Interface edits in an antibody Fv against a bacterial DNA-binding protein

The site on this DNA-binding protein from the Terrabacteria group posed a largely polar problem. Its helices and loops presented charged side chains, histidines and exposed backbone, so a binder had to compensate for the water it displaced from them.

Target sequence: MDKQQTPPESELPWMSKPANRSLNHAGYFKLEQFTEVTEKEILNIHGVGPKAIRMLKEVLQERGLSFKQD

Starting Fv: VH: EVQLLESGGGLVQPGGSLRLSCAASGFTFSKSEMSWVRQAPGKGLEWVSSISESGGDTYYADSVKGRFTISRDNSKNTLYLQMNSLRAEDTAVYYCARSIYGPRGAGTAFDVWGQGTTVTVSS VL: QAVLTQPASLSASPGASASLTCTLRSGLDVGDFHIYWYQQKPGSPPQYLLRYLSDSVKQQGSGVPSRFSGSKDASANAGILLISGLQSEDEADYYCMIDTDFGEVFGGGTKLTVL

Here is the predicted structure of the unmutated complex.
Amino acid sequence: MDKQQTPPESELPWMSKPANRSLNHAGYFKLEQFTEVTEKEILNIHGVGPKAIRMLKEVLQERGLSFKQD
Amino acid sequence: EVQLLESGGGLVQPGGSLRLSCAASGFTFSKSEMSWVRQAPGKGLEWVSSISESGGDTYYADSVKGRFTISRDNSKNTLYLQMNSLRAEDTAVYYCARSIYGPRGAGTAFDVWGQGTTVTVSS
Amino acid sequence: QAVLTQPASLSASPGASASLTCTLRSGLDVGDFHIYWYQQKPGSPPQYLLRYLSDSVKQQGSGVPSRFSGSKDASANAGILLISGLQSEDEADYYCMIDTDFGEVFGGGTKLTVL
């Protein structure tokens, strides 16, 4: 970490530099946060593509979690 | 009105240094990712460097790593680019640009650009 | 091979449509990227136009007319900027961009001439 103030520890898997950067910047650090938002809402974040969504879904499923349904 | 205004460009010899500034107004500077993008005469756009809201994370194009340092002072709403070991290929107009990360996908990259400042590296 | 390839120039008539392509190199899938588009007129900085991931995930820049739109041609591995109802003021350079692990990468730009 090269920040002077550290962000909350991230539970997110590594997906890609733009996806992880954009998600952390938007305030996503814990997997359970994604249960309150839809896939489309996350895809609207401009560094987050379908590959990141597929990776997040897999990790969420391993923990018995899922994105909010439309 | 959102505005970005670059300054500090000029003529410099190879191996020299310059420090660019970008003054921001009309938005919450500390909540925006900031970037430098350059354009050589008659050429396209090239991303140079980006810095996170707090200044804690910095990113550089390979062509400038080790020579350029991006920084910001959020108390002065100012973005900086320290350019060392300048080369002829660094000759360009340097733009500062804003990226916004909004809740629920409202943000985008480089939505506001400054007018640019010209750097000429020539003997 | 360049990461993004755009034709150097394109001409079209007033009132017609122009399709500006942005082709990703082999190994990248256009379906995985938001494609950003910027317009630049001579002597001016670039201006953000829009970004396009899919018909359901896209964003129009503030004040950008609806005759500017994005799409993709998956078979060509390309993003597309469509400009309909061409006007003389649309004569400009157009750049595409994607966000990669190695930073933001621009295409070489297309000079659109309206004649």

All structures and affinity changes below were computed, and would need experiments to confirm them. Numbering is sequential along each chain. Antibody residues carry HC (heavy chain) or LC (light chain), and unprefixed residues belong to the target.

In the starting model, HC I100, HC Y101, LC H34, LC Y36 and LC R51 surrounded target H46. Salt bridges joined HC E33 and LC E104 to R21, HC R104 to E41, and LC D32 to R54. Each candidate was made from, and compared with, the best design so far, called the parent.

(1) The first candidate combined HC G107→Y in CDR-H3 with LC T100→N in CDR-L3. The original residues grazed H46 and P18, respectively. Predicted affinity fell sharply, and the parent was kept. No reliable complex emerged. The CDR-H3 loop may have needed glycine's small size or flexibility, although the edits were not tested separately.

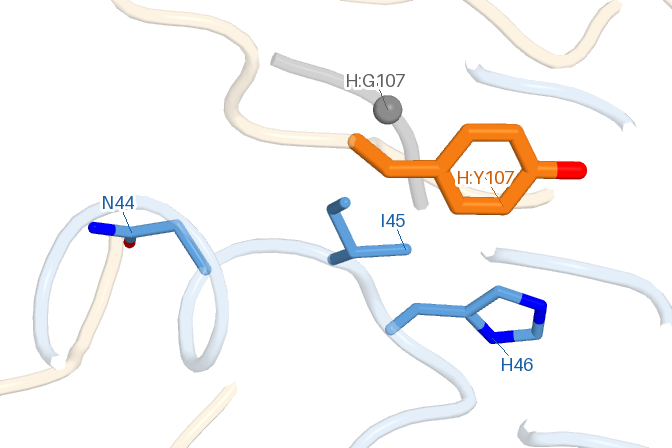
HC G107→Y beside target N44, I45 and H46, with the old side chain gray, the new one orange and target residues blue, as in all close-ups. These views use one predicted model apiece and draw its polar contacts as dashes; a bond that most other predictions lack is treated as absent in the text.

(2) HC G56→S changed a CDR-H2 residue with no persistent target contact, while LC D32→N changed the CDR-L1 aspartate paired with R54. A large fall in predicted affinity followed, and neither edit was retained. The binding geometry was uncertain. Asparagine preserves aspartate's shape without its charge, so losing the salt bridge was a plausible cause.

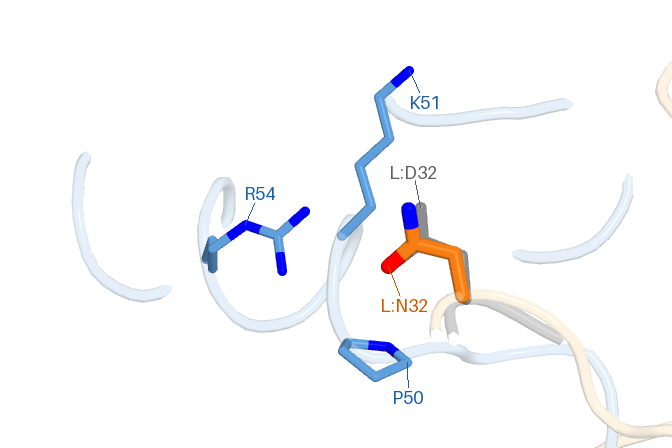
LC D32→N superposed on the parent pose, with target P50, K51 and R54.

(3) HC S52→T, at a CDR-H2 position out of regular contact, accompanied LC D99→P, at a CDR-L3 position resting against P18. Predicted affinity was essentially unchanged, so the parent stood. The threonine remained unengaged, the proline met both P18 and H46, and HC Y101 gained a hydrogen bond to H46. The charge of LC D99 appeared dispensable in this setting.

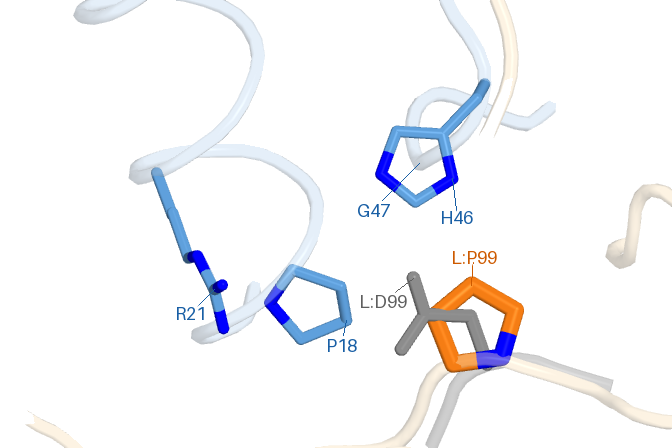
LC D99→P with target P18, R21, H46 and G47.

(4) Both HC G56→K and HC Y59→N lay in CDR-H2, where the glycine had no stable partner and the tyrosine lay against K17 and R21. Predicted affinity held level, and the edits were not adopted. The lysine found no partner either, and the asparagine only brushed K17. The tyrosine's packing may therefore have contributed little.

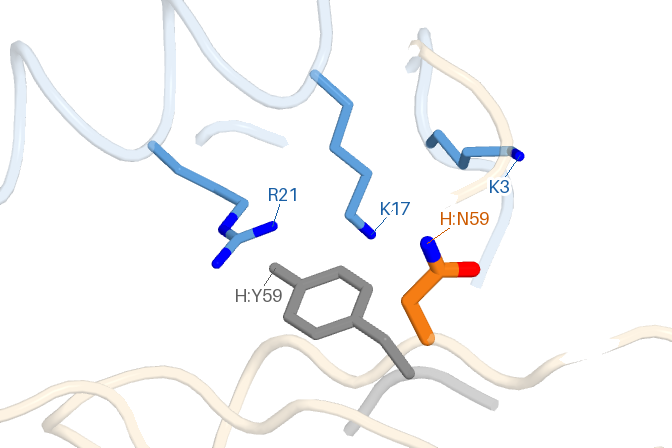
HC Y59→N with target K3, K17 and R21.

(5) LC G31→W and LC D32→W placed adjacent tryptophans in CDR-L1, replacing a glycine that skimmed P50 and the aspartate that bridged to R54. Predicted affinity fell steeply, leaving the parent in place. The candidate could not be positioned with confidence. Crowding by two indole rings, loss of the acidic group, or both could have been responsible.

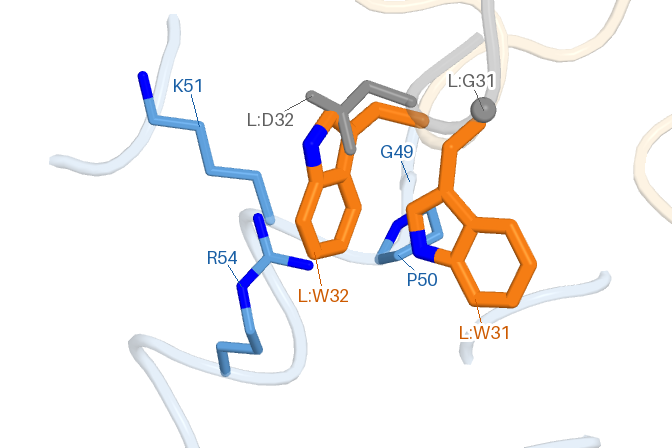
LC G31→W and LC D32→W superposed on the parent pose, with target G49, P50, K51 and R54.

(6) HC E33→Y replaced the CDR-H1 glutamate salt-bridged to R21, and HC A109→Q lengthened a CDR-H3 residue that just reached H46. Predicted affinity rose, and this candidate became the parent. The tyrosine hydrogen-bonded to R21 and lay against R21 and H25, while the glutamine pressed against H46. That histidine gained a hydrogen bond from the HC T108 backbone and lost one from LC Y36. Broader packing by polar side chains probably outweighed the lost salt bridge, though neither edit could be credited alone.

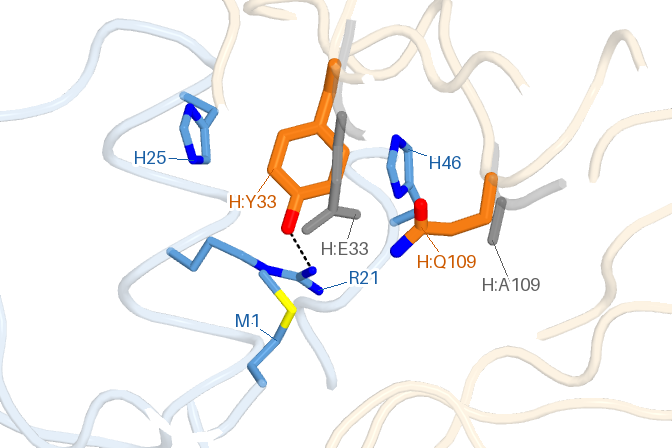
HC E33→Y and HC A109→Q with target M1, R21, H25 and H46.

(7) HC S52→T was paired this time with the framework edit LC R51→N. The serine lightly touched H25, and the arginine lay against H46 while hydrogen-bonding to the N44 backbone. The pair raised predicted affinity and was carried forward. The threonine settled against H25, whereas the asparagine made no lasting contact. LC D99 now packed against and hydrogen-bonded to H46, which lost its bonds to the backbones of HC I100 and HC T108. Since the threonine had brought no evident gain in candidate 3, the benefit may have come from rearrangement around H46 or from the threonine's altered surroundings.

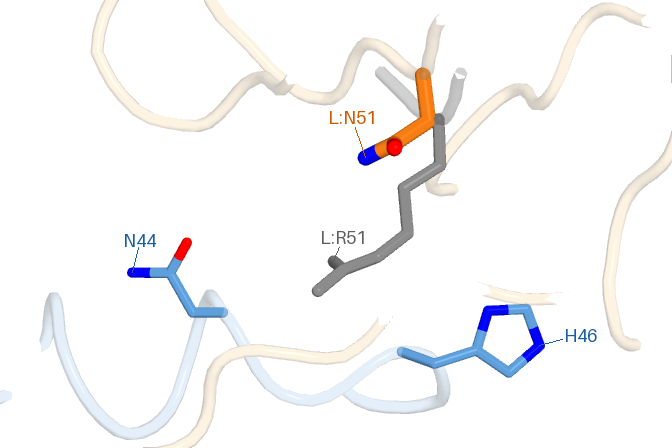
LC R51→N with target N44 and H46.

(8) HC Q109→A reverted a glutamine that by now both packed against and hydrogen-bonded to H46. LC D101→N neutralized a CDR-L3 aspartate that contacted K17 and hydrogen-bonded to its backbone. Predicted affinity fell far below that of the parent, which was kept. No dependable pose was obtained. Either loss could have mattered, as alanine cannot reproduce glutamine's contacts and an amide generally accepts hydrogen bonds less strongly than a carboxylate.

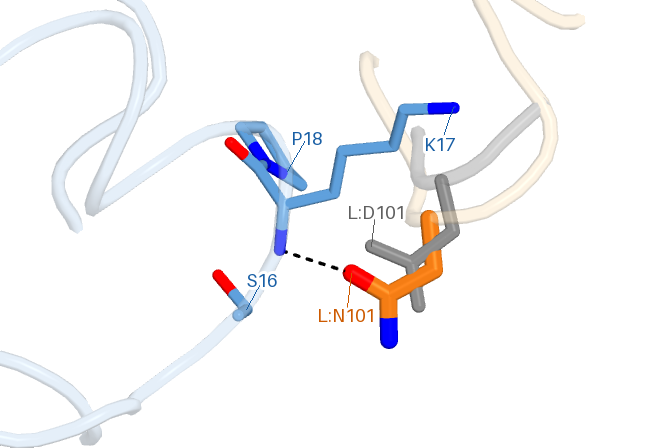
LC D101→N with target S16, K17 and P18.

(9) HC T52→S trimmed the residue resting on H25, and HC G107→Y replaced a glycine now joined to N44 by a backbone-to-backbone hydrogen bond. The fall in predicted affinity was large, and both edits were discarded. The serine scarcely reached H25, and the tyrosine lay against H46. Both candidates bearing this tyrosine had fared badly, suggesting that the loop favored glycine, although each included another edit.

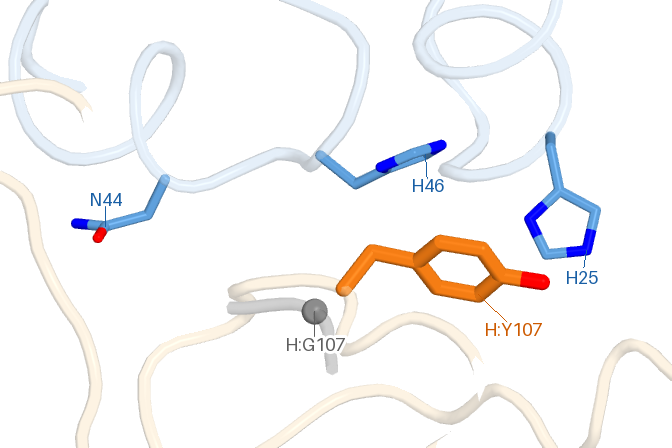
HC G107→Y with target H25, N44 and H46.

(10) Within CDR-H3, HC A106→P altered a residue in marginal contact with N44, and HC T108→L altered one without a consistent partner. Predicted affinity fell markedly, so the parent remained. Contacts at both positions were unchanged, and HC Y101 gained a hydrogen bond to H46. These contacts did not explain the loss, which may have reflected strain in the loop.

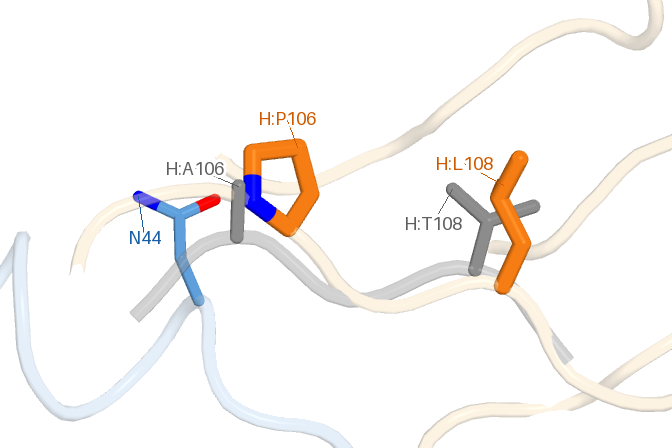
HC A106→P and HC T108→L with target N44.

(11) This candidate carried HC G55→S, at a CDR-H2 position with no sustained contact, and HC R104→H, at the CDR-H3 arginine paired with E41. Its predicted affinity fell sharply, and it was set aside. The histidine touched V37 and E41 but formed no salt bridge. Contacts gained elsewhere (HC Y33 with R21, HC Y59 with K17, HC Y101 with H46) did not compensate. A shorter, mostly neutral side chain probably suited E41 poorly.

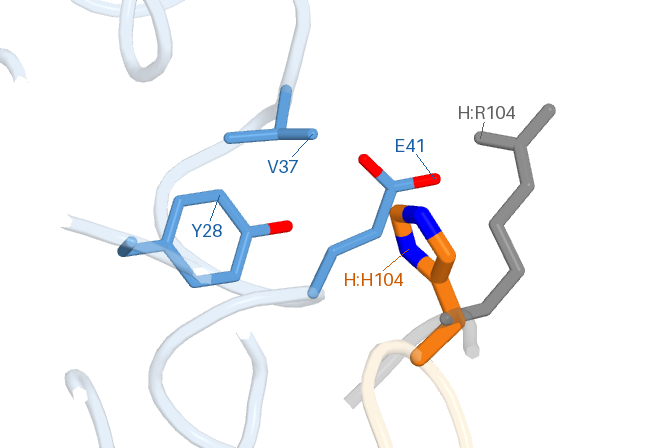
HC R104→H with target Y28, V37 and E41.

(12) HC E53→R reversed the charge of a CDR-H2 residue hydrogen-bonded to H25, while LC M97→D replaced a CDR-L3 methionine that grazed H46. Together they caused a steep fall in predicted affinity and were dropped. The arginine lay against H25 without the hydrogen bond, the aspartate had no regular target contact, and LC E104 gained a hydrogen bond to H46. The lost H25 bond or the introduction of charge at a nonpolar position could have been costly.

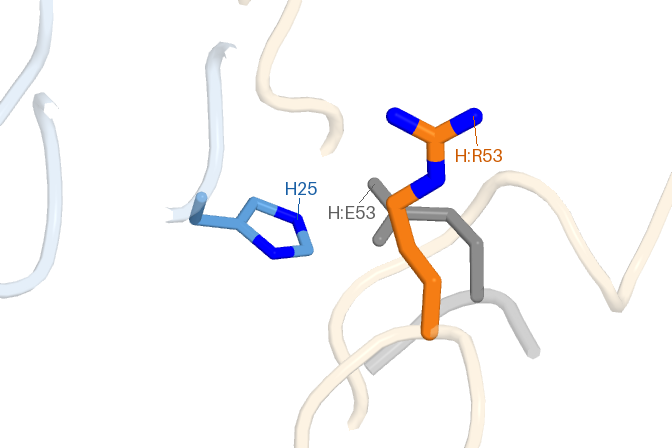
HC E53→R with target H25.

(13) HC T52→R in CDR-H2 and HC Y101→F in CDR-H3 changed two residues that rested against H25. Predicted affinity fell heavily, and the parent was retained. The arginine made only glancing contact with H25, while the phenylalanine met both H25 and H46. Arginine may have been too long for the threonine's place, but a role for the missing tyrosine hydroxyl could not be excluded.

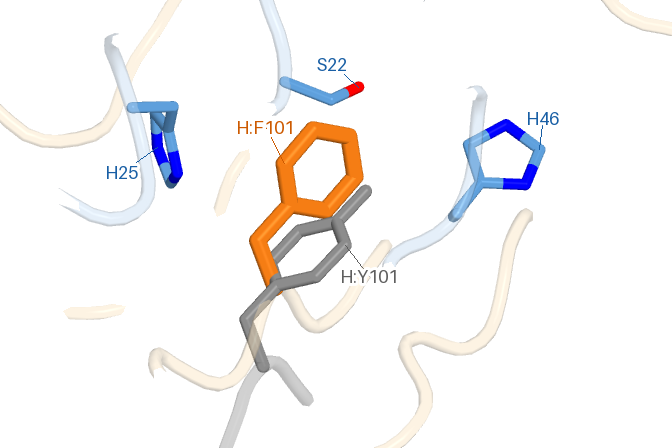
HC Y101→F with target S22, H25 and H46.

(14) HC Y59→H exchanged a ring lying against R21. LC D99→Y replaced an aspartate that touched P18 and H46, hydrogen-bonded to H46 and formed a salt bridge with R21. A rise in predicted affinity made this the new parent. The histidine kept the R21 packing and added a hydrogen bond to it, and the tyrosine covered P18, H46 and G47, although LC D101 lost its packing against K17. As in candidate 6, ring contacts and a hydrogen bond seemed to more than replace an R21 salt bridge, with each edit's share unresolved.

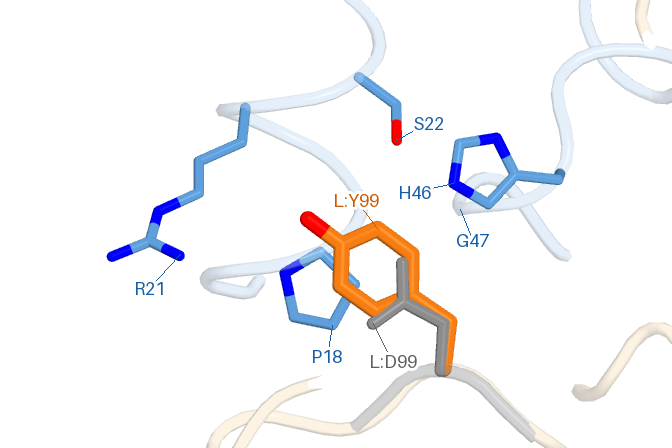
LC D99→Y with target P18, R21, S22, H46 and G47.

(15) HC R104→Y replaced the arginine that lay along V37 and E41 and bridged to the latter. LC H34→V replaced a CDR-L1 histidine that touched N44 and H46 and hydrogen-bonded to the backbones of L43, I45 and V48. Predicted affinity fell greatly, and neither edit was kept. The modelled complex was unreliable, but tyrosine lacks arginine's charge and valine's side chain cannot hydrogen-bond, so two polar anchors were probably lost together.

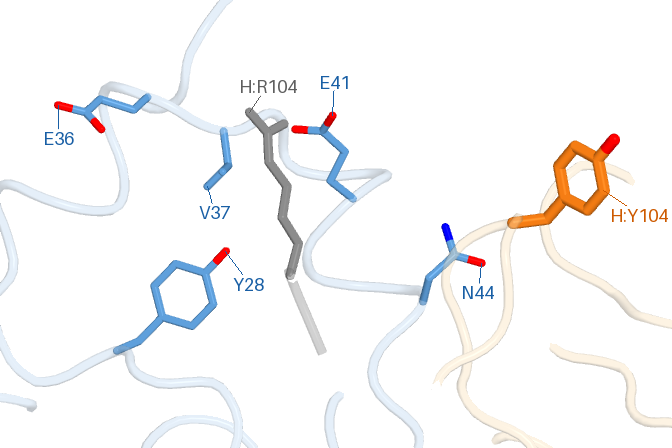
HC R104→Y superposed on the parent pose, with target Y28, E36, V37, E41 and N44.

Candidate 14 was the best design overall, with predicted affinity far above the start. It carried HC E33→Y, HC S52→T, HC Y59→H, HC A109→Q, LC R51→N and LC D99→Y.

Final Fv: VH: EVQLLESGGGLVQPGGSLRLSCAASGFTFSKSYMSWVRQAPGKGLEWVSSITESGGDTHYADSVKGRFTISRDNSKNTLYLQMNSLRAEDTAVYYCARSIYGPRGAGTQFDVWGQGTTVTVSS VL: QAVLTQPASLSASPGASASLTCTLRSGLDVGDFHIYWYQQKPGSPPQYLLNYLSDSVKQQGSGVPSRFSGSKDASANAGILLISGLQSEDEADYYCMIYTDFGEVFGGGTKLTVL

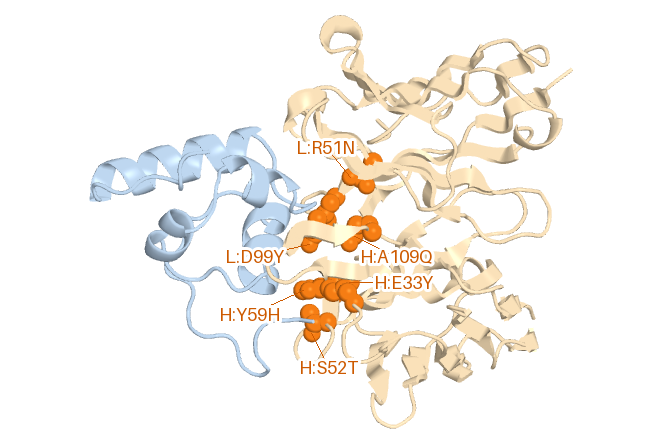
The final complex, with the target pale blue, the binder pale orange and side chains differing from the start shown as orange spheres.

The predictions favored enclosing target H46 with rings and neutral polar side chains, supplied by LC H34, LC Y36, LC Y99 and HC Q109, with LC H34 also hydrogen-bonding to the neighboring target backbone. Along the helix bearing R21 and H25, they favored HC H59 against R21, HC Y33 and HC Y101 against H25, and a hydrogen bond from HC E53 to H25. A small hydroxyl-bearing residue suited HC position 52, whose threonine finally joined HC S54 in hydrogen-bonding to D2.

Charge appeared most useful at HC R104, opposite E41, and at LC D32 and LC D101, which in the final model bonded to the backbones of K51 and K17. The acids at HC position 33 and LC position 99 were replaceable. Within the limits of paired edits, the predictions argued against removing the three useful charges or LC H34, placing arginine at HC positions 52 or 53, and adding bulk or rigidity at HC positions 106 to 108 or LC positions 31 and 32.